Scientist: A phenylalanine on a helix of the enamine deaminase RidA, from Pseudomonadota, offers an aromatic face to a nanobody. Both chains are numbered sequentially, without an antibody numbering scheme.

The target is: MPVTFANPAGVHAPGSRYSHAALVEGPGRRLVISGQIGVAPDGTVLPAGEDQIRQAIANLGAILSAHGMGPANIVKLGVFLTDRALIPVWRAEREKFLGTLAPTSTLLLVAGLADPRFVFEVEAEAVG

The starting nanobody is: EVQLVESGGGLVQAGGSLRLSCVASGIGYKMDFMAWYRQPPGNERDWVATIYDEIPNYADSVKGRFTVSRDNAKNTLYLQMNSLEPEDTATYYCWDITRNIWGQGTLVTVSS

The two are predicted to dock like this:
Amino acid sequence: MPVTFANPAGVHAPGSRYSHAALVEGPGRRLVISGQIGVAPDGTVLPAGEDQIRQAIANLGAILSAHGMGPANIVKLGVFLTDRALIPVWRAEREKFLGTLAPTSTLLLVAGLADPRFVFEVEAEAVG
Amino acid sequence: EVQLVESGGGLVQAGGSLRLSCVASGIGYKMDFMAWYRQPPGNERDWVATIYDEIPNYADSVKGRFTVSRDNAKNTLYLQMNSLEPEDTATYYCWDITRNIWGQGTLVTVSS
Repeated sequence: MPVTFANPAGVHAPGSRYSHAALVEGPGRRLVISGQIGVAPDGTVLPAGEDQIRQAIANLGAILSAHGMGPANIVKLGVFLTDRALIPVWRAEREKFLGTLAPTSTLLLVAGLADPRFVFEVEAEAVG
Repeated sequence: EVQLVESGGGLVQAGGSLRLSCVASGIGYKMDFMAWYRQPPGNERDWVATIYDEIPNYADSVKGRFTVSRDNAKNTLYLQMNSLEPEDTATYYCWDITRNIWGQGTLVTVSS
């Protein structure tokens, strides 16, 4: 399933490593992934902050891998944080996870997540 | 150019153990996001385990028996396989998920 990422000239350049659009054409598989949170496979809730972000990314990666996909298959990320101070932490972890890849992305600061212990959630769509 | 080379496969009796290695070529290579897959004879590739940074995840069929780990100083990914069963017979592949690079595989045969 071909994917074309685009940043049209009529729109301001992205301020971070993401793309404005992803055009998906043709036959293929679409994997839609529920928001991942900082909970380990045994149900342990990780400490708020960097540990939750790393665990959520690992959960996302495991879901991709289980379907024979990887970060290059991601076309959309939805990122939810409860603390502005965590944005740089997310960006550092994002670089490790995505390298130079620039999927479409929405990042929000939210008043809270489903459980007050959670400070980070990431959802994704992938094709491939 | 980066290449991944698996090793450590072989013939082992049921109940035994093997440790697989996956070595990455290339200076400055980092194994931040890696997986192990296996392909049983005549079947599709099945996911075995992933590791993101230091955080592992496992397929239910291997949980508690297999352990994935990484040695960054040696650019090596490991799969420790304990309590092996005949159903674990497969060619095992390592996969760099971030770079989308697969190794050539190493054969594991578990006999009764």

How do they meet?

Colleague: Every structure and binding outcome here is a computer prediction, not a measurement. That target residue, Phe97, touches the binder's Phe33 and Tyr52. The binder's CDR2 also reaches the target's charged Arg54, Glu93 and Lys96. Framework residues Tyr37 and Trp47 lie against the target helix around Ser65, and CDR3 meets the stretch from Gly68 to Pro71.

Scientist: Each trial is compared with the incumbent, the best design so far. What about F33H in CDR1 with T98F in CDR3?

Colleague: The pair is predicted to be severely damaging. The binder's Phe33 rests on the target's Gly61, Pro71 and Phe97, while its Thr98 only grazes the latter two. The variant has no reliable placement. Polar histidine may suit that nonpolar patch poorly, but either substitution could be responsible.

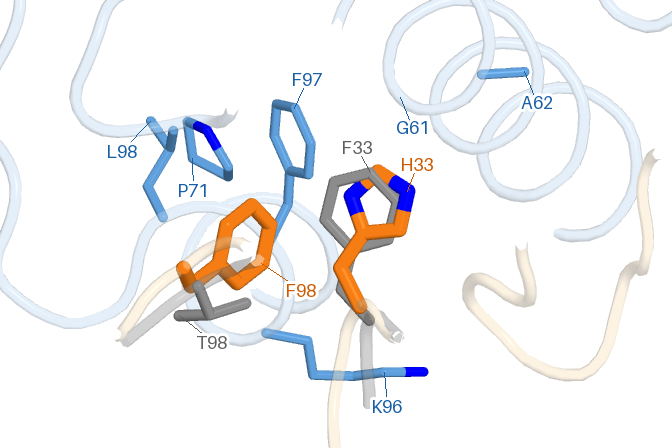
F33H and T98F are overlaid on the earlier pose near target Gly61, Pro71 and Phe97, with old side chains gray, new ones orange and target residues blue. Each close-up shows one of several predicted models, with close polar atoms joined by dashes; the text goes by what most predictions agree on, which may be fewer bonds.

Scientist: What does Y52R do in CDR2?

Colleague: It is computed to be strongly unfavorable. The binder's Tyr52 lies against the target's Ile57, Ala58 and Phe97 and hydrogen-bonds to both backbone and side chain of Glu93. Arginine could in principle pair with that glutamate, yet no dependable complex emerges, perhaps because the ring is missed.

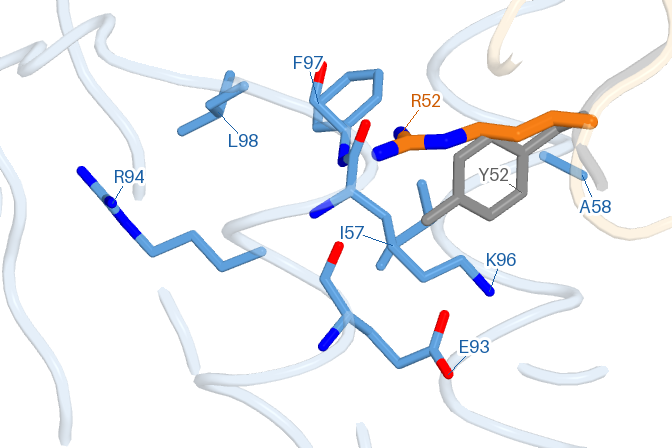
Y52R is superimposed on the earlier pose beside target Ile57, Glu93 and Phe97.

Scientist: And Y52Q?

Colleague: Heavy damage is predicted, and the docking becomes uncertain. Glutamine can hydrogen-bond, but it is shorter and presumably cannot cover the nonpolar surface as tyrosine does.

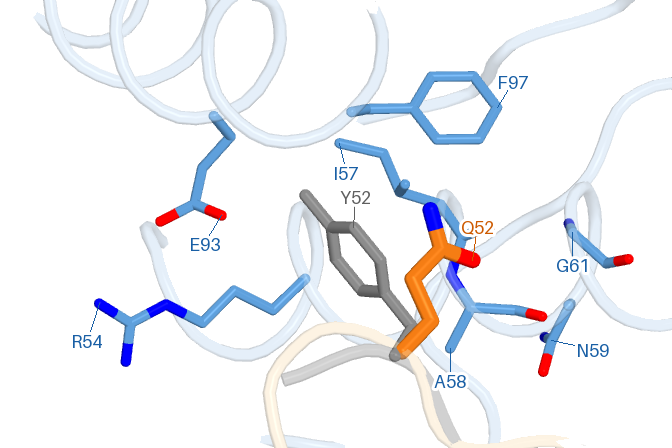
Y52Q is set on the earlier pose near target Ile57, Ala58 and Phe97.

Scientist: How about Y52I with N57I?

Colleague: Together they are computed to be very unfavorable. Isoleucine's side chain cannot make Tyr52's hydrogen bonds, and the other substitution alters CDR2's contact with the target's Ala62. With no trustworthy pose, their effects cannot be separated.

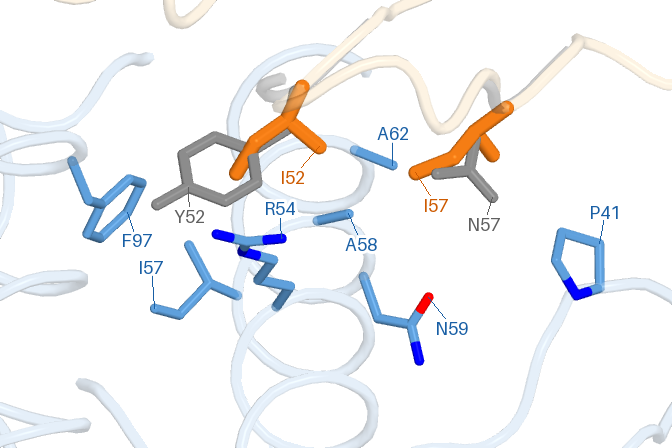
Y52I and N57I are laid on the earlier pose by target Ile57, Ala62 and Phe97.

Scientist: What happens with W95F in CDR3?

Colleague: It is predicted to be advantageous and becomes the incumbent. Tryptophan leans on the target's Gly68 and Met69, whereas phenylalanine makes no lasting contact. The binder's Tyr37 loses its packing on the target's Ser65 and its bond to Gly68, and the binder's Ile97 leaves Gly70. In exchange, the target's Lys96 gains packing from the binder's Tyr52 and a backbone hydrogen bond from its Thr98. The smaller ring may let the nanobody settle toward that lysine.

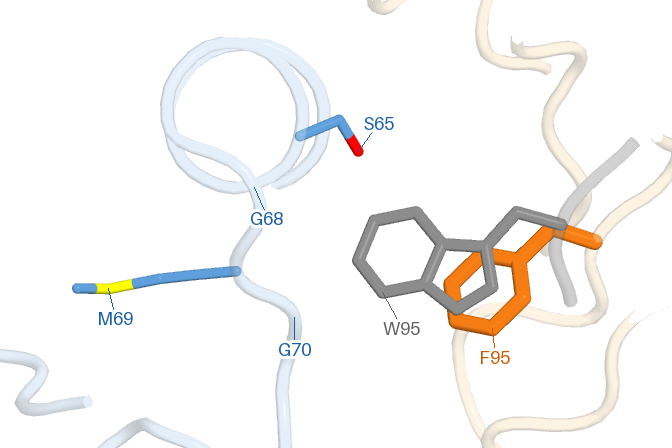
W95F is shown with target Ser65, Gly68, Met69 and Gly70.

Scientist: And N57T with R99K?

Colleague: These are predicted to be tolerated, with essentially no change, so the incumbent stays. Threonine touches the target's Ala62 as asparagine does, and neither basic side chain at binder position 99 holds a contact. The binder's Asp53 comes near the like-charged target Glu93, with no evident net cost.

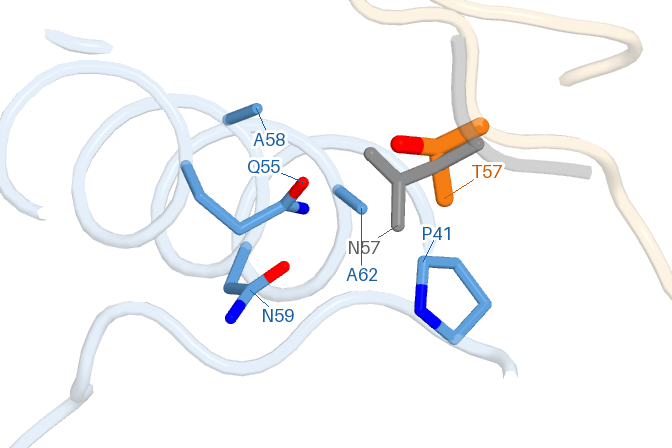
N57T appears beside target Ala58, Asn59 and Ala62.

Scientist: What does Y52M give?

Colleague: The computed result is highly unfavorable. In the incumbent, Tyr52 packs against the target's Arg54 and Lys96 as well as its original partners. Methionine leaves the complex unresolved, suggesting that a flexible nonpolar chain cannot replace a ring tipped with a hydroxyl.

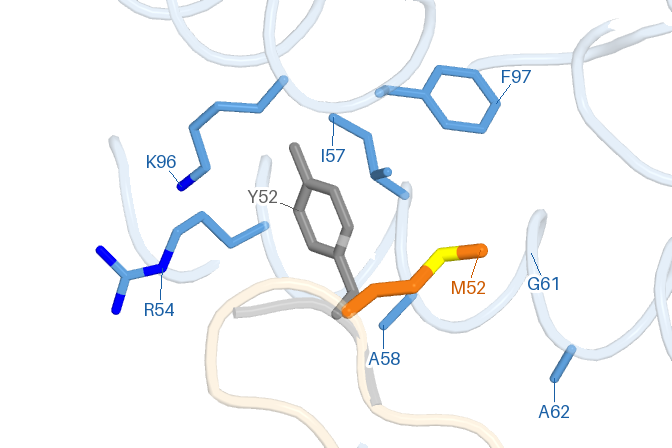
Y52M is overlaid on the earlier pose among target Arg54, Ile57, Lys96 and Phe97.

Scientist: How does I55T fare with I97Y?

Colleague: That combination is predicted to be badly damaging. The binder's Ile55, in CDR2, covers the target's Arg54, Gln55 and Ala58, and its Ile97 touches Pro71. No convincing arrangement remains. Threonine may offer too little nonpolar surface, or tyrosine too much bulk.

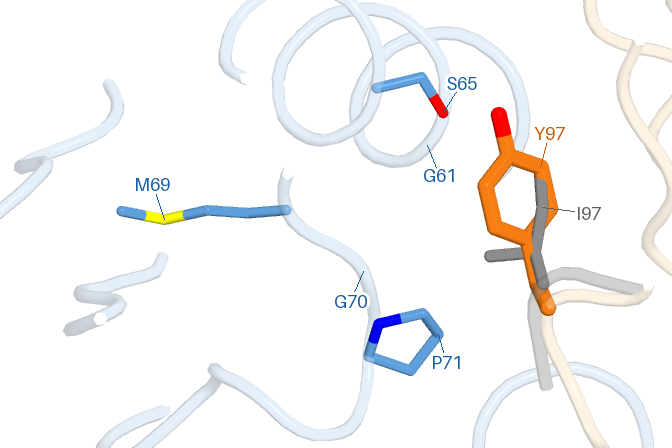
I97Y is placed on the earlier pose near target Met69, Gly70 and Pro71.

Scientist: And F33M with D53E?

Colleague: They are computed to be deeply unfavorable, with no credible docking. Methionine removes the ring facing the target's Phe97. The binder's Asp53 forms salt bridges with the target's Arg54 and Lys96, and glutamate keeps the charge but lengthens the reach. Either change could spoil the fit.

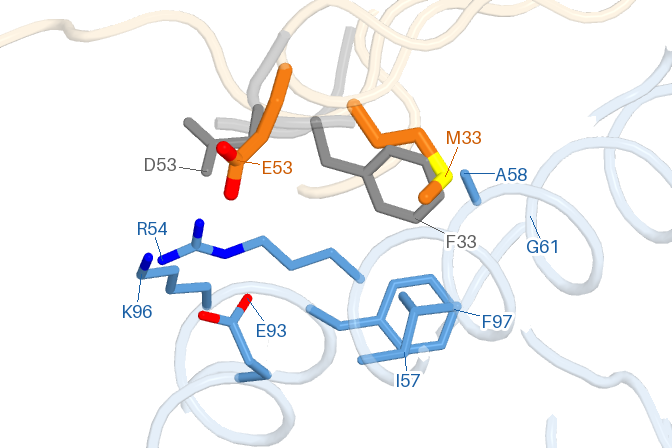
F33M and D53E are shown with target Arg54, Gly61, Lys96 and Phe97.

Scientist: What about I55E with N57S?

Colleague: The prediction is again severely damaging. Glutamate might seem suited to the target's Arg54, but it replaces isoleucine's nonpolar packing, while serine offers the target's Ala62 less surface. The pose is too uncertain to show which matters.

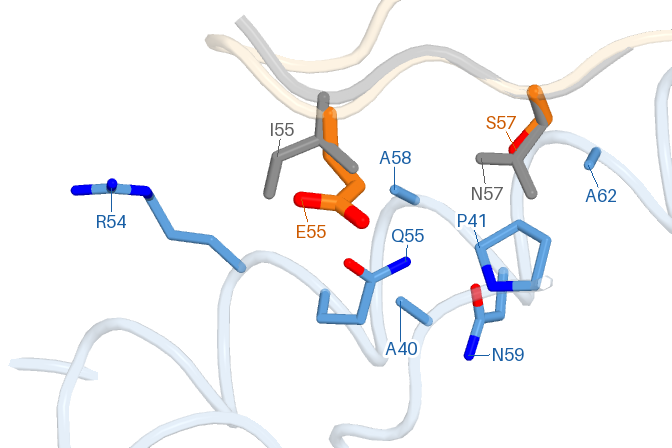
I55E and N57S are superimposed on the earlier pose near target Arg54, Gln55, Ala58 and Ala62.

Scientist: And I55W?

Colleague: It is computed to be unfavorable. The nanobody docks differently, with tryptophan on the target's Pro71 and Ala72, away from isoleucine's partners Arg54, Gln55 and Ala58. The large ring may not fit the original spot.

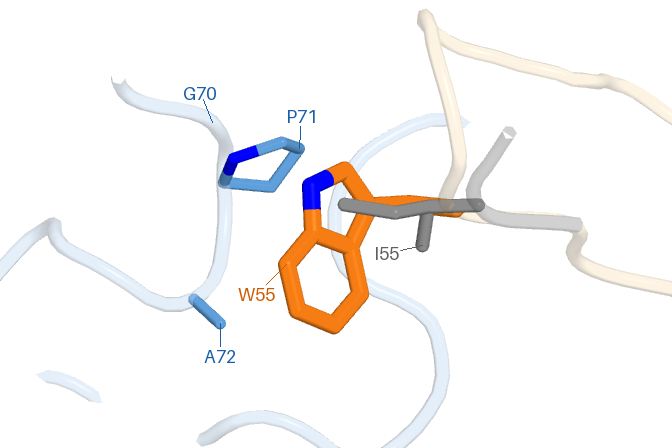
I55W is shown near target Gly70, Pro71 and Ala72, with the old binder laid onto the new pose.

Scientist: What comes of Y52V with T98L?

Colleague: Major damage is predicted, and no firm pose results. Valine lacks Tyr52's ring and hydroxyl. The binder's Thr98 hydrogen-bonds to the backbone of the target's Lys96 and Phe97, which leucine's side chain cannot do. Both substitutions may contribute.

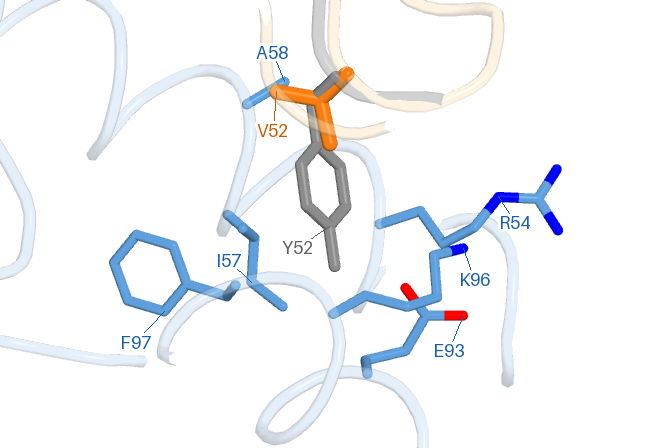
Y52V is laid on the earlier pose beside target Ile57, Glu93 and Phe97.

Scientist: How does N57F do?

Colleague: It is computed to be sharply unfavorable. Phenylalanine keeps asparagine's contact with the target's Ala62 and adds Pro41, Ala58 and Asn59, but the binder's Trp47 loses its hold on Ala62. The ring may displace that framework packing, so touching more of the target need not help.

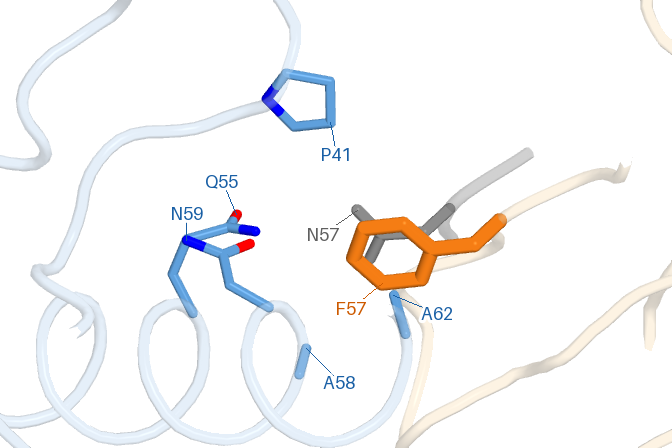
N57F is shown among target Pro41, Ala58, Asn59 and Ala62.

Scientist: And E54D in CDR2 with I97L?

Colleague: This pair is predicted to be greatly advantageous and becomes the incumbent. The binder's Glu54 has a salt bridge to the target's Arg54 that the shorter aspartate does not maintain, and leucine touches the target's Pro71 just as isoleucine does. These contacts don't explain the gain, and neither substitution can be credited alone.

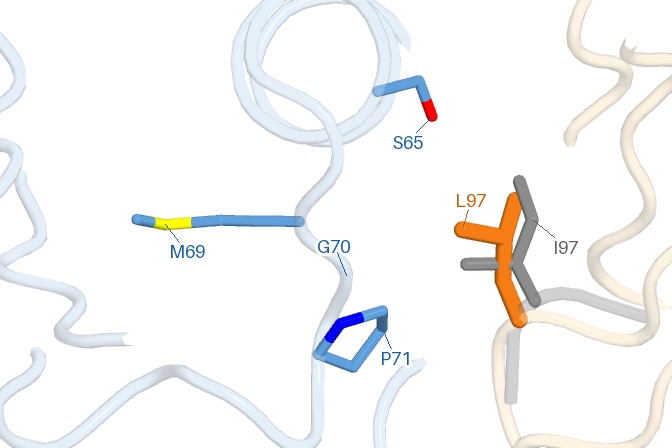
I97L appears with target Ser65, Gly70 and Pro71.

Scientist: What about L97G with R99K?

Colleague: They are computed to be favorable, and both carry forward. Glycine gives up leucine's packing on the target's Pro71 but makes a backbone-to-backbone hydrogen bond with Ala72. The binder's Lys99, like the arginine, has no stable partner. The binder's Thr98 loses its bond to the target's Lys96 and packs on Pro71, its Tyr37 meets the target's Gly68, and its Asp54 now forms a salt bridge with the target's Arg54. Losing a side chain may let CDR3 approach closer, though glycine is not tested alone.

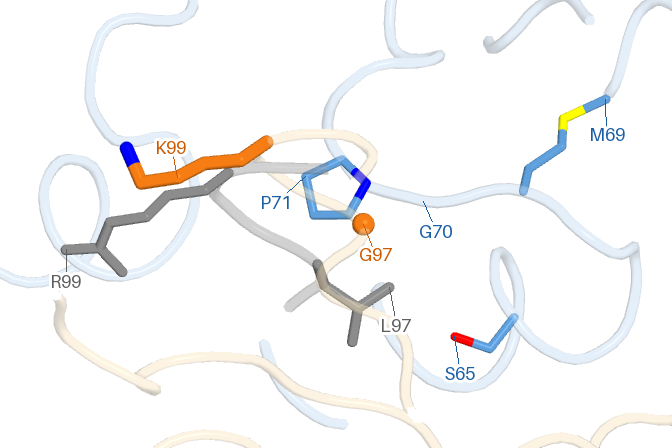
L97G and R99K are shown with target Ser65, Met69, Gly70 and Pro71.

Scientist: And D53W with G97L?

Colleague: That is predicted to be very damaging. Tryptophan lies against the target's Arg54, Ile57 and Lys96 but forfeits aspartate's salt bridges. Leucine loses the Ala72 bond and only brushes the target's Ser65 and Pro71. The binder's Phe33 slips from the target's Gly61 and Pro71 toward Lys96, which the binder's Asp32 leaves. New contacts from the binder's Tyr37 and Tyr52 apparently don't compensate. Leucine 97 occurs in an earlier incumbent, so I suspect the lost charge most.

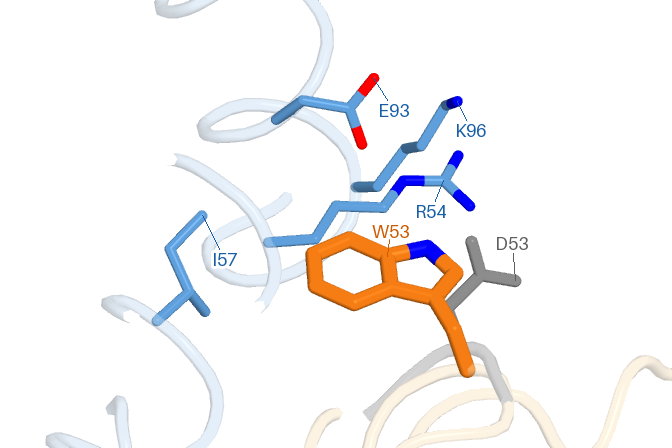
D53W is shown among target Arg54, Ile57, Glu93 and Lys96.

Scientist: Which design is best overall?

Colleague: The one carrying E54D, W95F, I97G and R99K. Its interface is confidently modelled, and its predicted binding is far better than the start's.

Its sequence is: EVQLVESGGGLVQAGGSLRLSCVASGIGYKMDFMAWYRQPPGNERDWVATIYDDIPNYADSVKGRFTVSRDNAKNTLYLQMNSLEPEDTATYYCFDGTKNIWGQGTLVTVSS

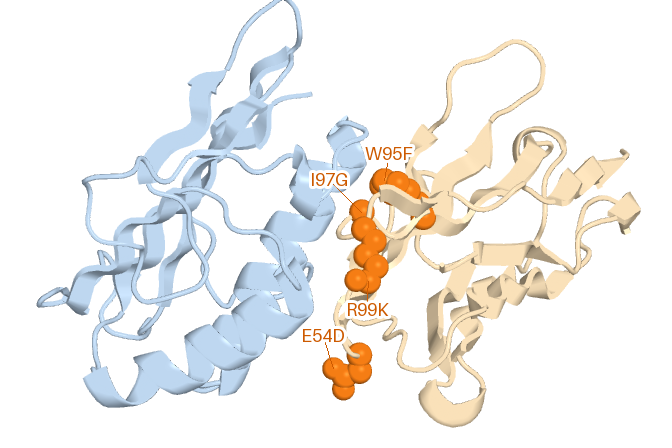
The whole final complex has the target pale blue, the binder pale orange and side chains that differ from the start as orange spheres.

Scientist: So what does this target want from a binder?

Colleague: The predictions favor tyrosine at binder position 52, with its ring against the target's Ile57 and Phe97 and hydrogen bonds to Glu93. Every replacement tried there fares far worse. They also favor keeping the binder's Phe33 on the nonpolar patch, Asp53 and Asp54 facing the target's basic residues, and Ile55 on the helix, though much of that evidence comes from paired substitutions. The binder's Tyr37 and Trp47 supply framework contacts that no trial substitutes. In CDR3, the preference is for less bulk, with Phe95 and Gly97 alongside a Thr98 that bonds to the target's backbone. Position 57 appears to suit a small side chain such as asparagine or threonine. The predictions argue against large rings at binder positions 55 and 57, and probably against trading Asp53's charge for bulk.